# Side-chain swaps in a minibinder against a PASTA domain-containing protein

The target was a PASTA domain-containing protein from Streptomycetaceae, possibly a single domain of it. The site spanned a face of beta strands and the adjoining loops, with hydrophobic patches bordered by polar and acidic side chains.

Target sequence: MAVLPAQMSNSGGRWHLYVPLLNVPVSLWPAHEWPPAAPVPTLAERERVLDALGYSIPAQDEWSWTEDSDIPGNPATRVRLIATVTVRPVAGGTR

Starting binder, 64 residues: PHFSKKEQREIDFLVKKMGLNSQEEAIDVVREFIEKGNLKKVLKHFHKKEDIAKFNNLIVKLQQ

Folding the sequences together gives this model.
Amino acid sequence: MAVLPAQMSNSGGRWHLYVPLLNVPVSLWPAHEWPPAAPVPTLAERERVLDALGYSIPAQDEWSWTEDSDIPGNPATRVRLIATVTVRPVAGGTR
Amino acid sequence: PHFSKKEQREIDFLVKKMGLNSQEEAIDVVREFIEKGNLKKVLKHFHKKEDIAKFNNLIVKLQQ
Repeated sequence: MAVLPAQMSNSGGRWHLYVPLLNVPVSLWPAHEWPPAAPVPTLAERERVLDALGYSIPAQDEWSWTEDSDIPGNPATRVRLIATVTVRPVAGGTR
Repeated sequence: PHFSKKEQREIDFLVKKMGLNSQEEAIDVVREFIEKGNLKKVLKHFHKKEDIAKFNNLIVKLQQ
């Protein structure tokens, strides 16, 4: 059973959630945006969005947060928060 | 392999974003990823999906 990461990050004043698909143009990646100034999406909201995109989080995984600098290699720049989780396509062959 | 000017700029971005020391090191990172990489570890370097696409472009190039 194939698993892949989903990522959530704030860009342009909005939270974005997407599932990167290697060898697929970025415009075709499953994705969702929340409105400007919305708070960090709740766990339930993220799960509803992923389900609508065709993915589920395995029961044993949970969101992991990391920090990055806005400008690469420049630790004096704004911190960007990045959340990742393992997801699995919702497929009838999961047995 | 031959890299265009656009490809060179994208590799330079990856060098900076991933804290690497050279284009050769970035190419090696992507080759190692192709063989047995963990995409979750790579994603930690990028807060924009468009920048992840640059990593993907290099994967595609190196698999040709």

All structures were predicted, and each outcome came from comparing computed interfaces, with nothing measured experimentally. The binder engaged the site mainly through helices 3 and 4 and the loop between them. Each trial made one swap in the incumbent, the best design up to that point.

## Trial 1: lysine 44 to glutamate

Binder Lys44, in helix 3, rested against target Thr66. With glutamate there, the binder was predicted to grip about the same, and the starting design stayed. Glu44 found no steady partner, while binder Gln63 gained a hydrogen bond to target Asn23. The lysine's contact was probably minor or compensated.

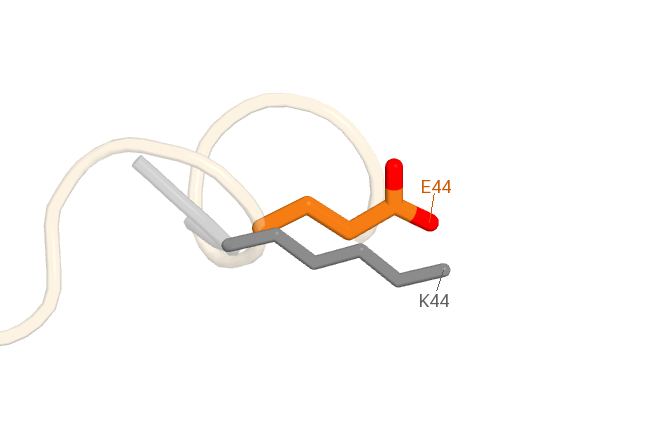
Lysine 44 to glutamate, with the old binder overlaid on the new pose, the old side chain gray and the new orange; target residues, blue in close-ups, are too distant to appear here. Here and below, any dashes link polar atoms that lie close in one sampled model; only those that persist from model to model count as bonds in the text.

## Trial 2: isoleucine 59 to tyrosine

Binder Ile59, in helix 4, only grazed target Leu22 and Asn23. The tyrosine variant was a far better binder in the prediction and became the incumbent. Its ring packed against both residues, probably filling space that isoleucine could not reach. Elsewhere, binder Lys40 gained contact with target Pro5 and a hydrogen bond to Thr86, and binder His47 hydrogen-bonded to target Asp68.

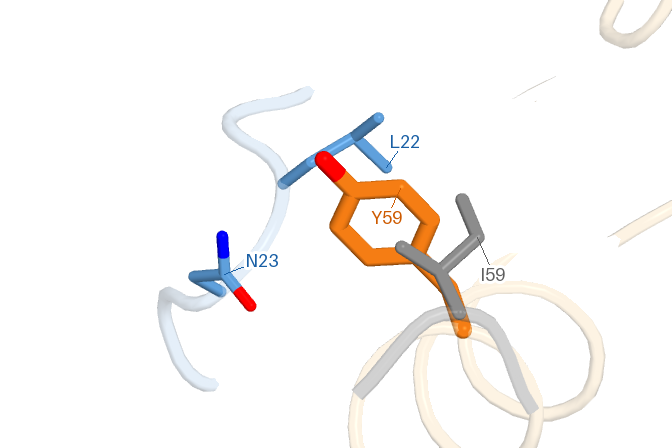
Isoleucine 59 to tyrosine, beside target Leu22 and Asn23.

## Trial 3: phenylalanine 46 to leucine

Phe46, in the binder's loop, lightly brushed target Gln7, Asp68 and Ile82. With leucine, modelled recognition was far poorer than in the incumbent. Leu46 brushed only Gln7, and binder Lys40 lost its recently gained contacts. The ring's own slight contacts hardly explained this, so it may have helped shape the loop.

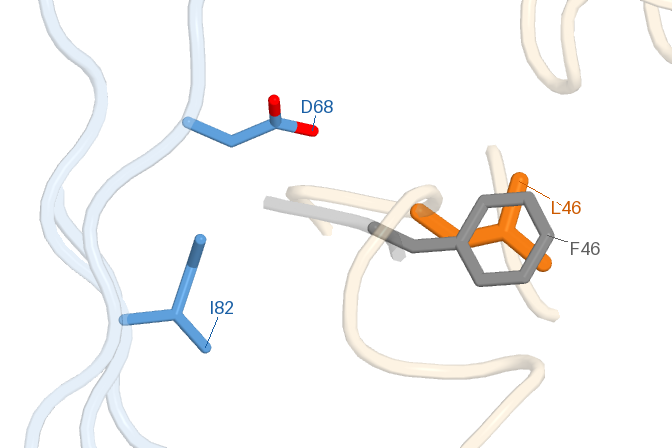
Phenylalanine 46 to leucine, with target Asp68 and Ile82.

## Trial 4: lysine 49 to tyrosine

Binder Lys49, in helix 4, lay across target Tyr18, Val26 and Trp29. For the tyrosine variant, the interface was computed to bind far worse. Tyr49 kept the same partners, but binder Lys40 and His47 lost their hydrogen bonds to target Thr86 and Asp68. A rigid ring may have shifted the binder where flexible lysine had fitted.

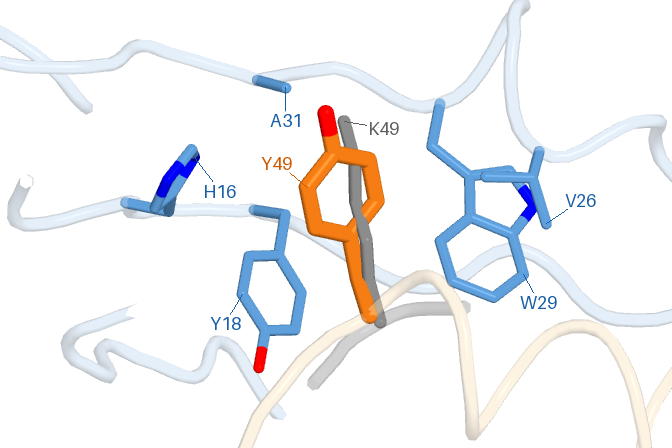
Lysine 49 to tyrosine, near target Tyr18, Val26 and Trp29.

## Trial 5: lysine 17 to arginine

Binder Lys17, in helix 1, formed a salt bridge with target Asp68 and touched Pro72. Predicted affinity improved with arginine, and the swap was carried forward. Arg17 kept those contacts and added hydrogen bonds to the target backbone at Ser69 and Asp70. Its guanidinium group, able to donate in several directions, likely explained the gain. Binder Lys48 also reached target Ser11, although binder His47 let go of target Asp68 and Asp70.

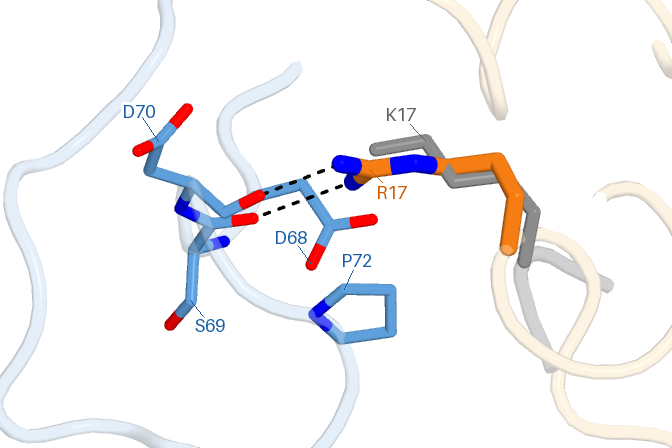
Lysine 17 to arginine, with target Asp68, Ser69, Asp70 and Pro72.

## Trial 6: phenylalanine 46 to valine

Binder Phe46 now skimmed target Gln7 and Ile82. With valine, the binder was expected to grip far worse. The complex could not be modelled reliably, leaving no contacts to interpret. Like leucine, valine may have been too small to support the loop.

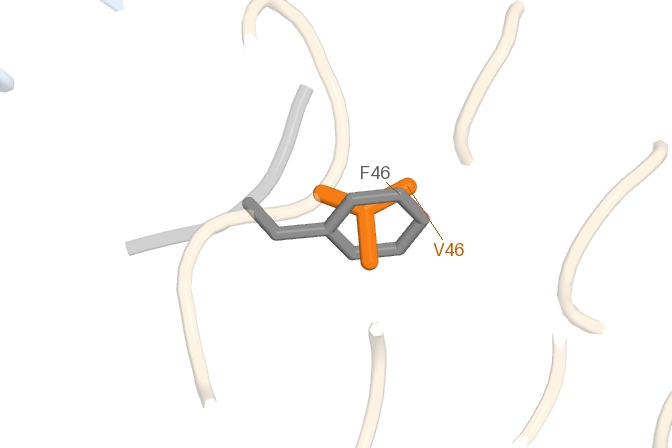
Phenylalanine 46 to valine, with no target residue near enough to show.

## Trial 7: leucine 43 to tyrosine

Binder Leu43, in helix 3, nestled among target Pro5, Gln7 and Pro20, its backbone hydrogen-bonded to Gln7. The tyrosine variant was predicted to be a far worse binder than the incumbent. Tyr43 kept that bond and the prolines but stopped packing against Gln7, and binder Phe33 lost target Leu22. The ring was probably too bulky for this spot.

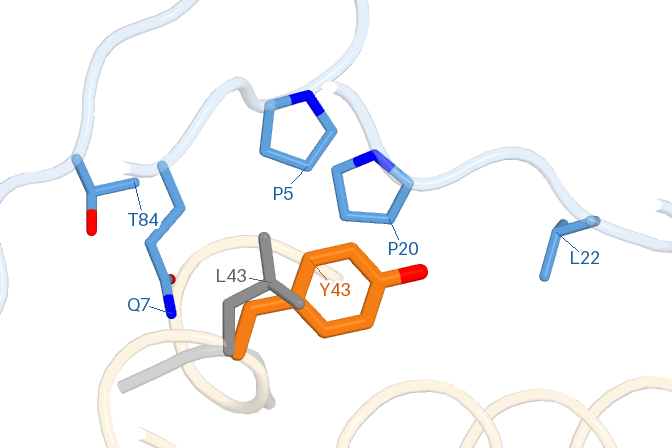
Leucine 43 to tyrosine, among target Pro5, Gln7, Pro20 and Leu22.

## Trial 8: lysine 48 to leucine

Lys48, in the binder's loop, leaned on target Ser11. In the leucine variant, computed recognition was poorer. Leu48 still touched Ser11, so the contacts did not account for the decline.

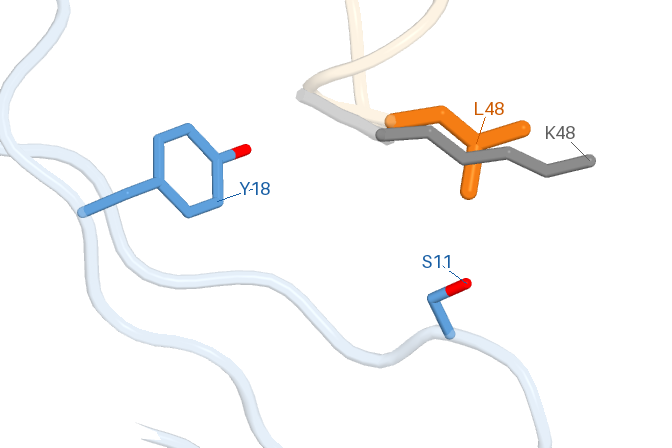
Lysine 48 to leucine, beside target Ser11 and Tyr18.

## Trial 9: asparagine 56 to leucine

Binder Asn56, in helix 4, touched target Leu22 and hydrogen-bonded to the backbone of Asn23 and Val24. With leucine, the modelled interface bound far worse. Leu56 met target Leu22 and Trp29 but could not supply those bonds, and binder Phe33 and Leu39 both lost Leu22. The amide had probably held this target loop in register.

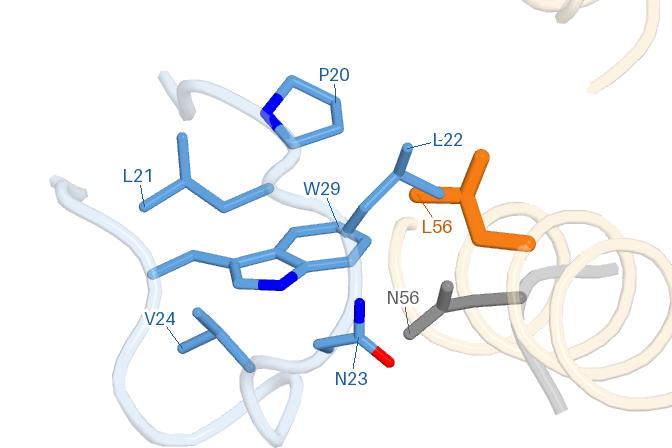
Asparagine 56 to leucine, with target Leu22, Asn23, Val24 and Trp29.

## Trial 10: leucine 43 to phenylalanine

Phenylalanine replaced binder Leu43 against target Pro5, Gln7 and Pro20. Predicted affinity fell sharply. Phe43 retained the prolines but lost both the packing and the hydrogen bond with Gln7. Since tyrosine had fared similarly, the ring itself seemed to be the difficulty.

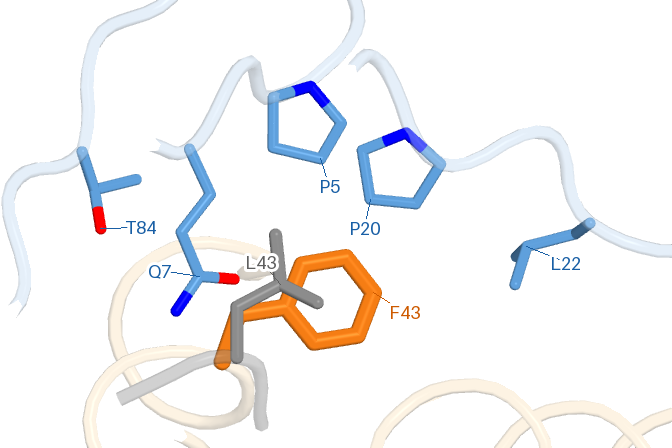
Leucine 43 to phenylalanine, near target Pro5, Gln7 and Pro20.

## Trial 11: leucine 39 to tyrosine

Binder Leu39, in helix 3, sat against target Pro5 and Leu22. With tyrosine, the predicted grip was far weaker. Tyr39 kept both partners, but hydrogen bonds from binder Lys40, Leu43 and Asn56 to target Thr86, Gln7 and Val24, respectively, disappeared. Others formed, yet the larger side chain had apparently disturbed the overall fit.

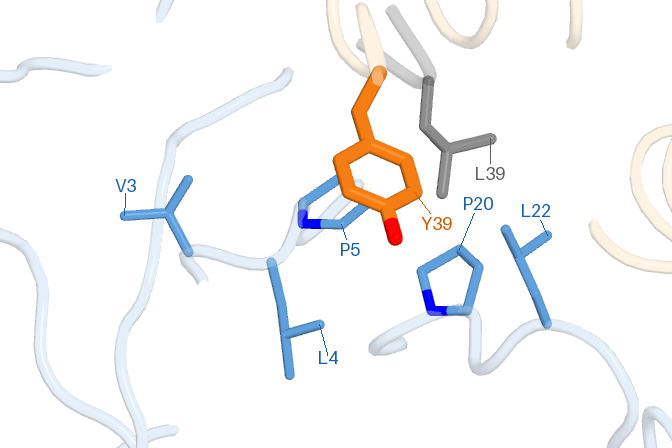
Leucine 39 to tyrosine, with target Val3, Leu4, Pro5, Pro20 and Leu22.

## Trial 12: leucine 39 to phenylalanine

Phenylalanine took the place of binder Leu39 on target Pro5 and Leu22. This variant was computed to be a worse binder than the incumbent. Phe39 additionally reached target Pro20, so broader contact did not guarantee a better fit. The penalty was milder than tyrosine's, perhaps because there was no hydroxyl to accommodate.

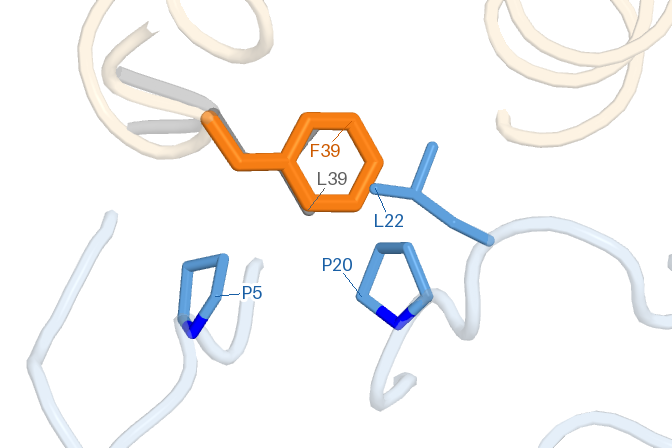
Leucine 39 to phenylalanine, beside target Pro5, Pro20 and Leu22.

## Trial 13: leucine 43 to serine

Binder Leu43, packed among target Pro5, Gln7 and Pro20, became serine. Predicted recognition was far poorer. Ser43 added a side-chain hydrogen bond to Gln7 but left both prolines. Together with the aromatic swaps, this suggested a need for a hydrophobic side chain of about leucine's size.

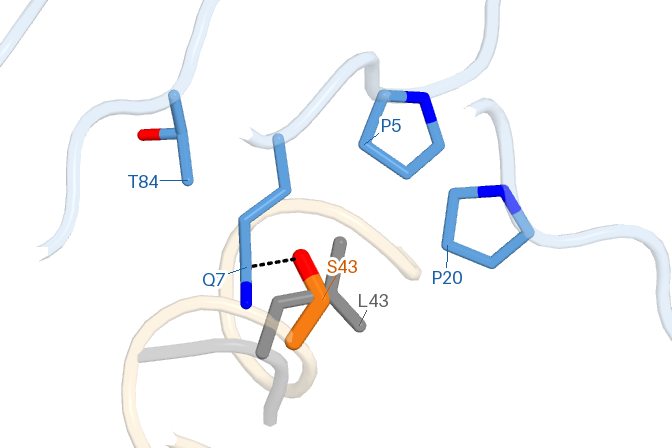
Leucine 43 to serine, with target Pro5, Gln7, Pro20 and Thr84.

## Trial 14: phenylalanine 46 to tryptophan

Binder Phe46, in glancing contact with target Gln7 and Ile82, became tryptophan. The interface was predicted to bind far worse, and no trustworthy binding arrangement emerged. With smaller and larger replacements both costly, phenylalanine's particular shape seemed to matter.

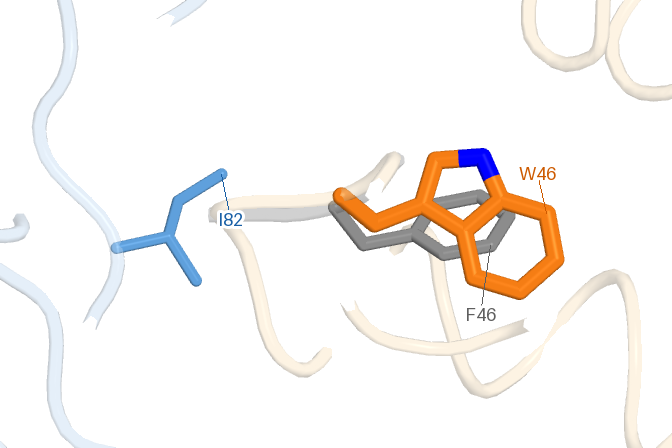
Phenylalanine 46 to tryptophan, near target Ile82.

## Trial 15: asparagine 56 to phenylalanine

Phenylalanine replaced binder Asn56, which touched target Leu22 and bonded to the backbone of Asn23 and Val24. Computed affinity was greatly reduced. Phe56 spread over target Pro20, Leu21, Leu22 and Trp29, while binder Phe33 and Leu39 again lost Leu22. As with leucine, hydrophobic contact apparently could not replace the amide's hydrogen bonds.

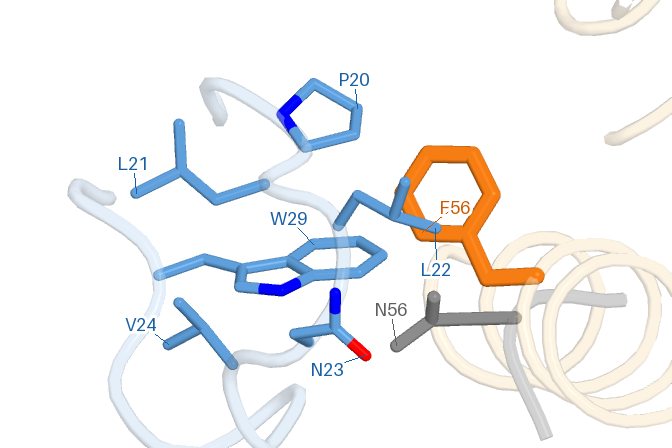
Asparagine 56 to phenylalanine, with target Pro20 through Val24 and Trp29.

## Trial 16: alanine 53 to glycine

Binder Ala53, in helix 4, rested on target Val26. With glycine, the binder was predicted to grip better and became the incumbent. Gly53 only grazed target Val26 and Trp29, and the backbone of binder Phe46 gained a hydrogen bond to target Gln7. That bond had also appeared in poorer variants, so the contacts offered no clear explanation. Glycine usually destabilizes helices, but losing the methyl may have eased crowding.

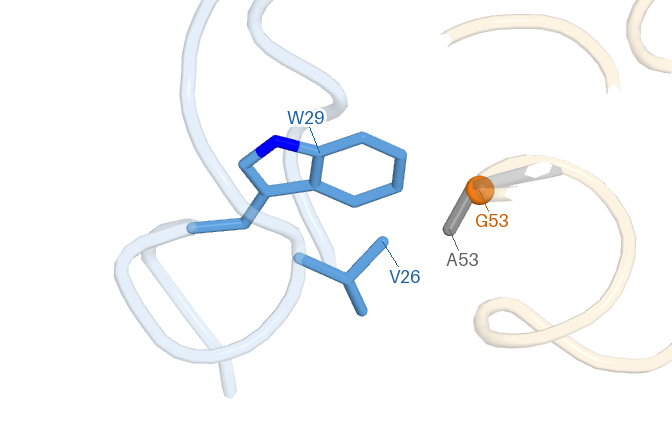
Alanine 53 to glycine, beside target Val26 and Trp29.

## Trial 17: histidine 47 to asparagine

His47, in the binder's loop, lay against target Arg80 and Ile82, its backbone hydrogen-bonded to Ser9. The asparagine variant was predicted to be about as good a binder, so the incumbent stayed. Asn47 kept these contacts and bonded to the backbone of target Asn10. Meanwhile, binder Arg17 moved its salt bridge from target Asp68 to Asp70, approaching the like-charged Arg80. Gains and losses may have cancelled.

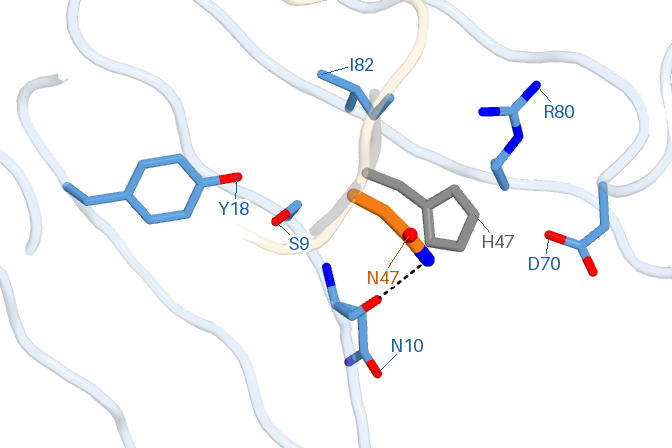
Histidine 47 to asparagine, with target Ser9, Asn10, Arg80 and Ile82.

## What this target wants from a binder

The best design came from trial 16 and combined isoleucine 59 to tyrosine, lysine 17 to arginine and alanine 53 to glycine. It was predicted to bind far better than the start, with a confidently modelled interface.

Final binder: PHFSKKEQREIDFLVKRMGLNSQEEAIDVVREFIEKGNLKKVLKHFHKKEDIGKFNNLYVKLQQ

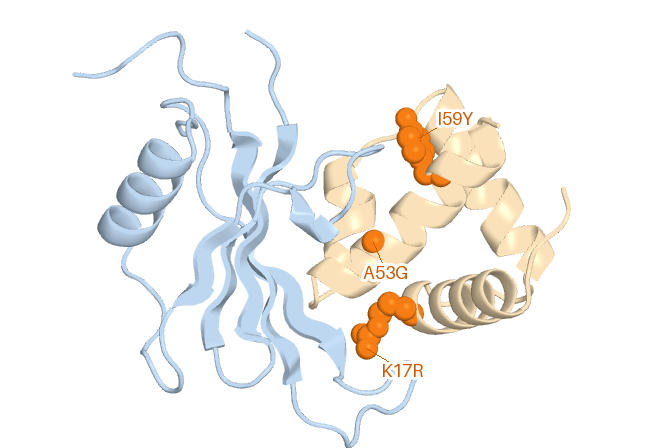
The final complex, with the target pale blue, the binder pale orange and the side chains changed from the start as orange spheres.

The predictions favored leucines at binder positions 39 and 43 on the target patch of Pro5, Pro20 and Leu22. Along the adjoining target loop, they favored asparagine at binder position 56 for backbone hydrogen bonds and tyrosine at 59 for packing. Arginine at binder position 17 suited the acidic stretch around target Asp68, while binder Lys40, never varied, paired with target Asp61.

Elsewhere on the binder, the predictions preferred phenylalanine at 46, lysines at 48 and 49, and glycine at 53, whereas positions 44 and 47 tolerated the polar swaps tried. They argued against aromatic rings at 39, 43 and 49, serine at 43, hydrophobic replacements at 48 and 56, and resizing Phe46, however slight its contacts looked.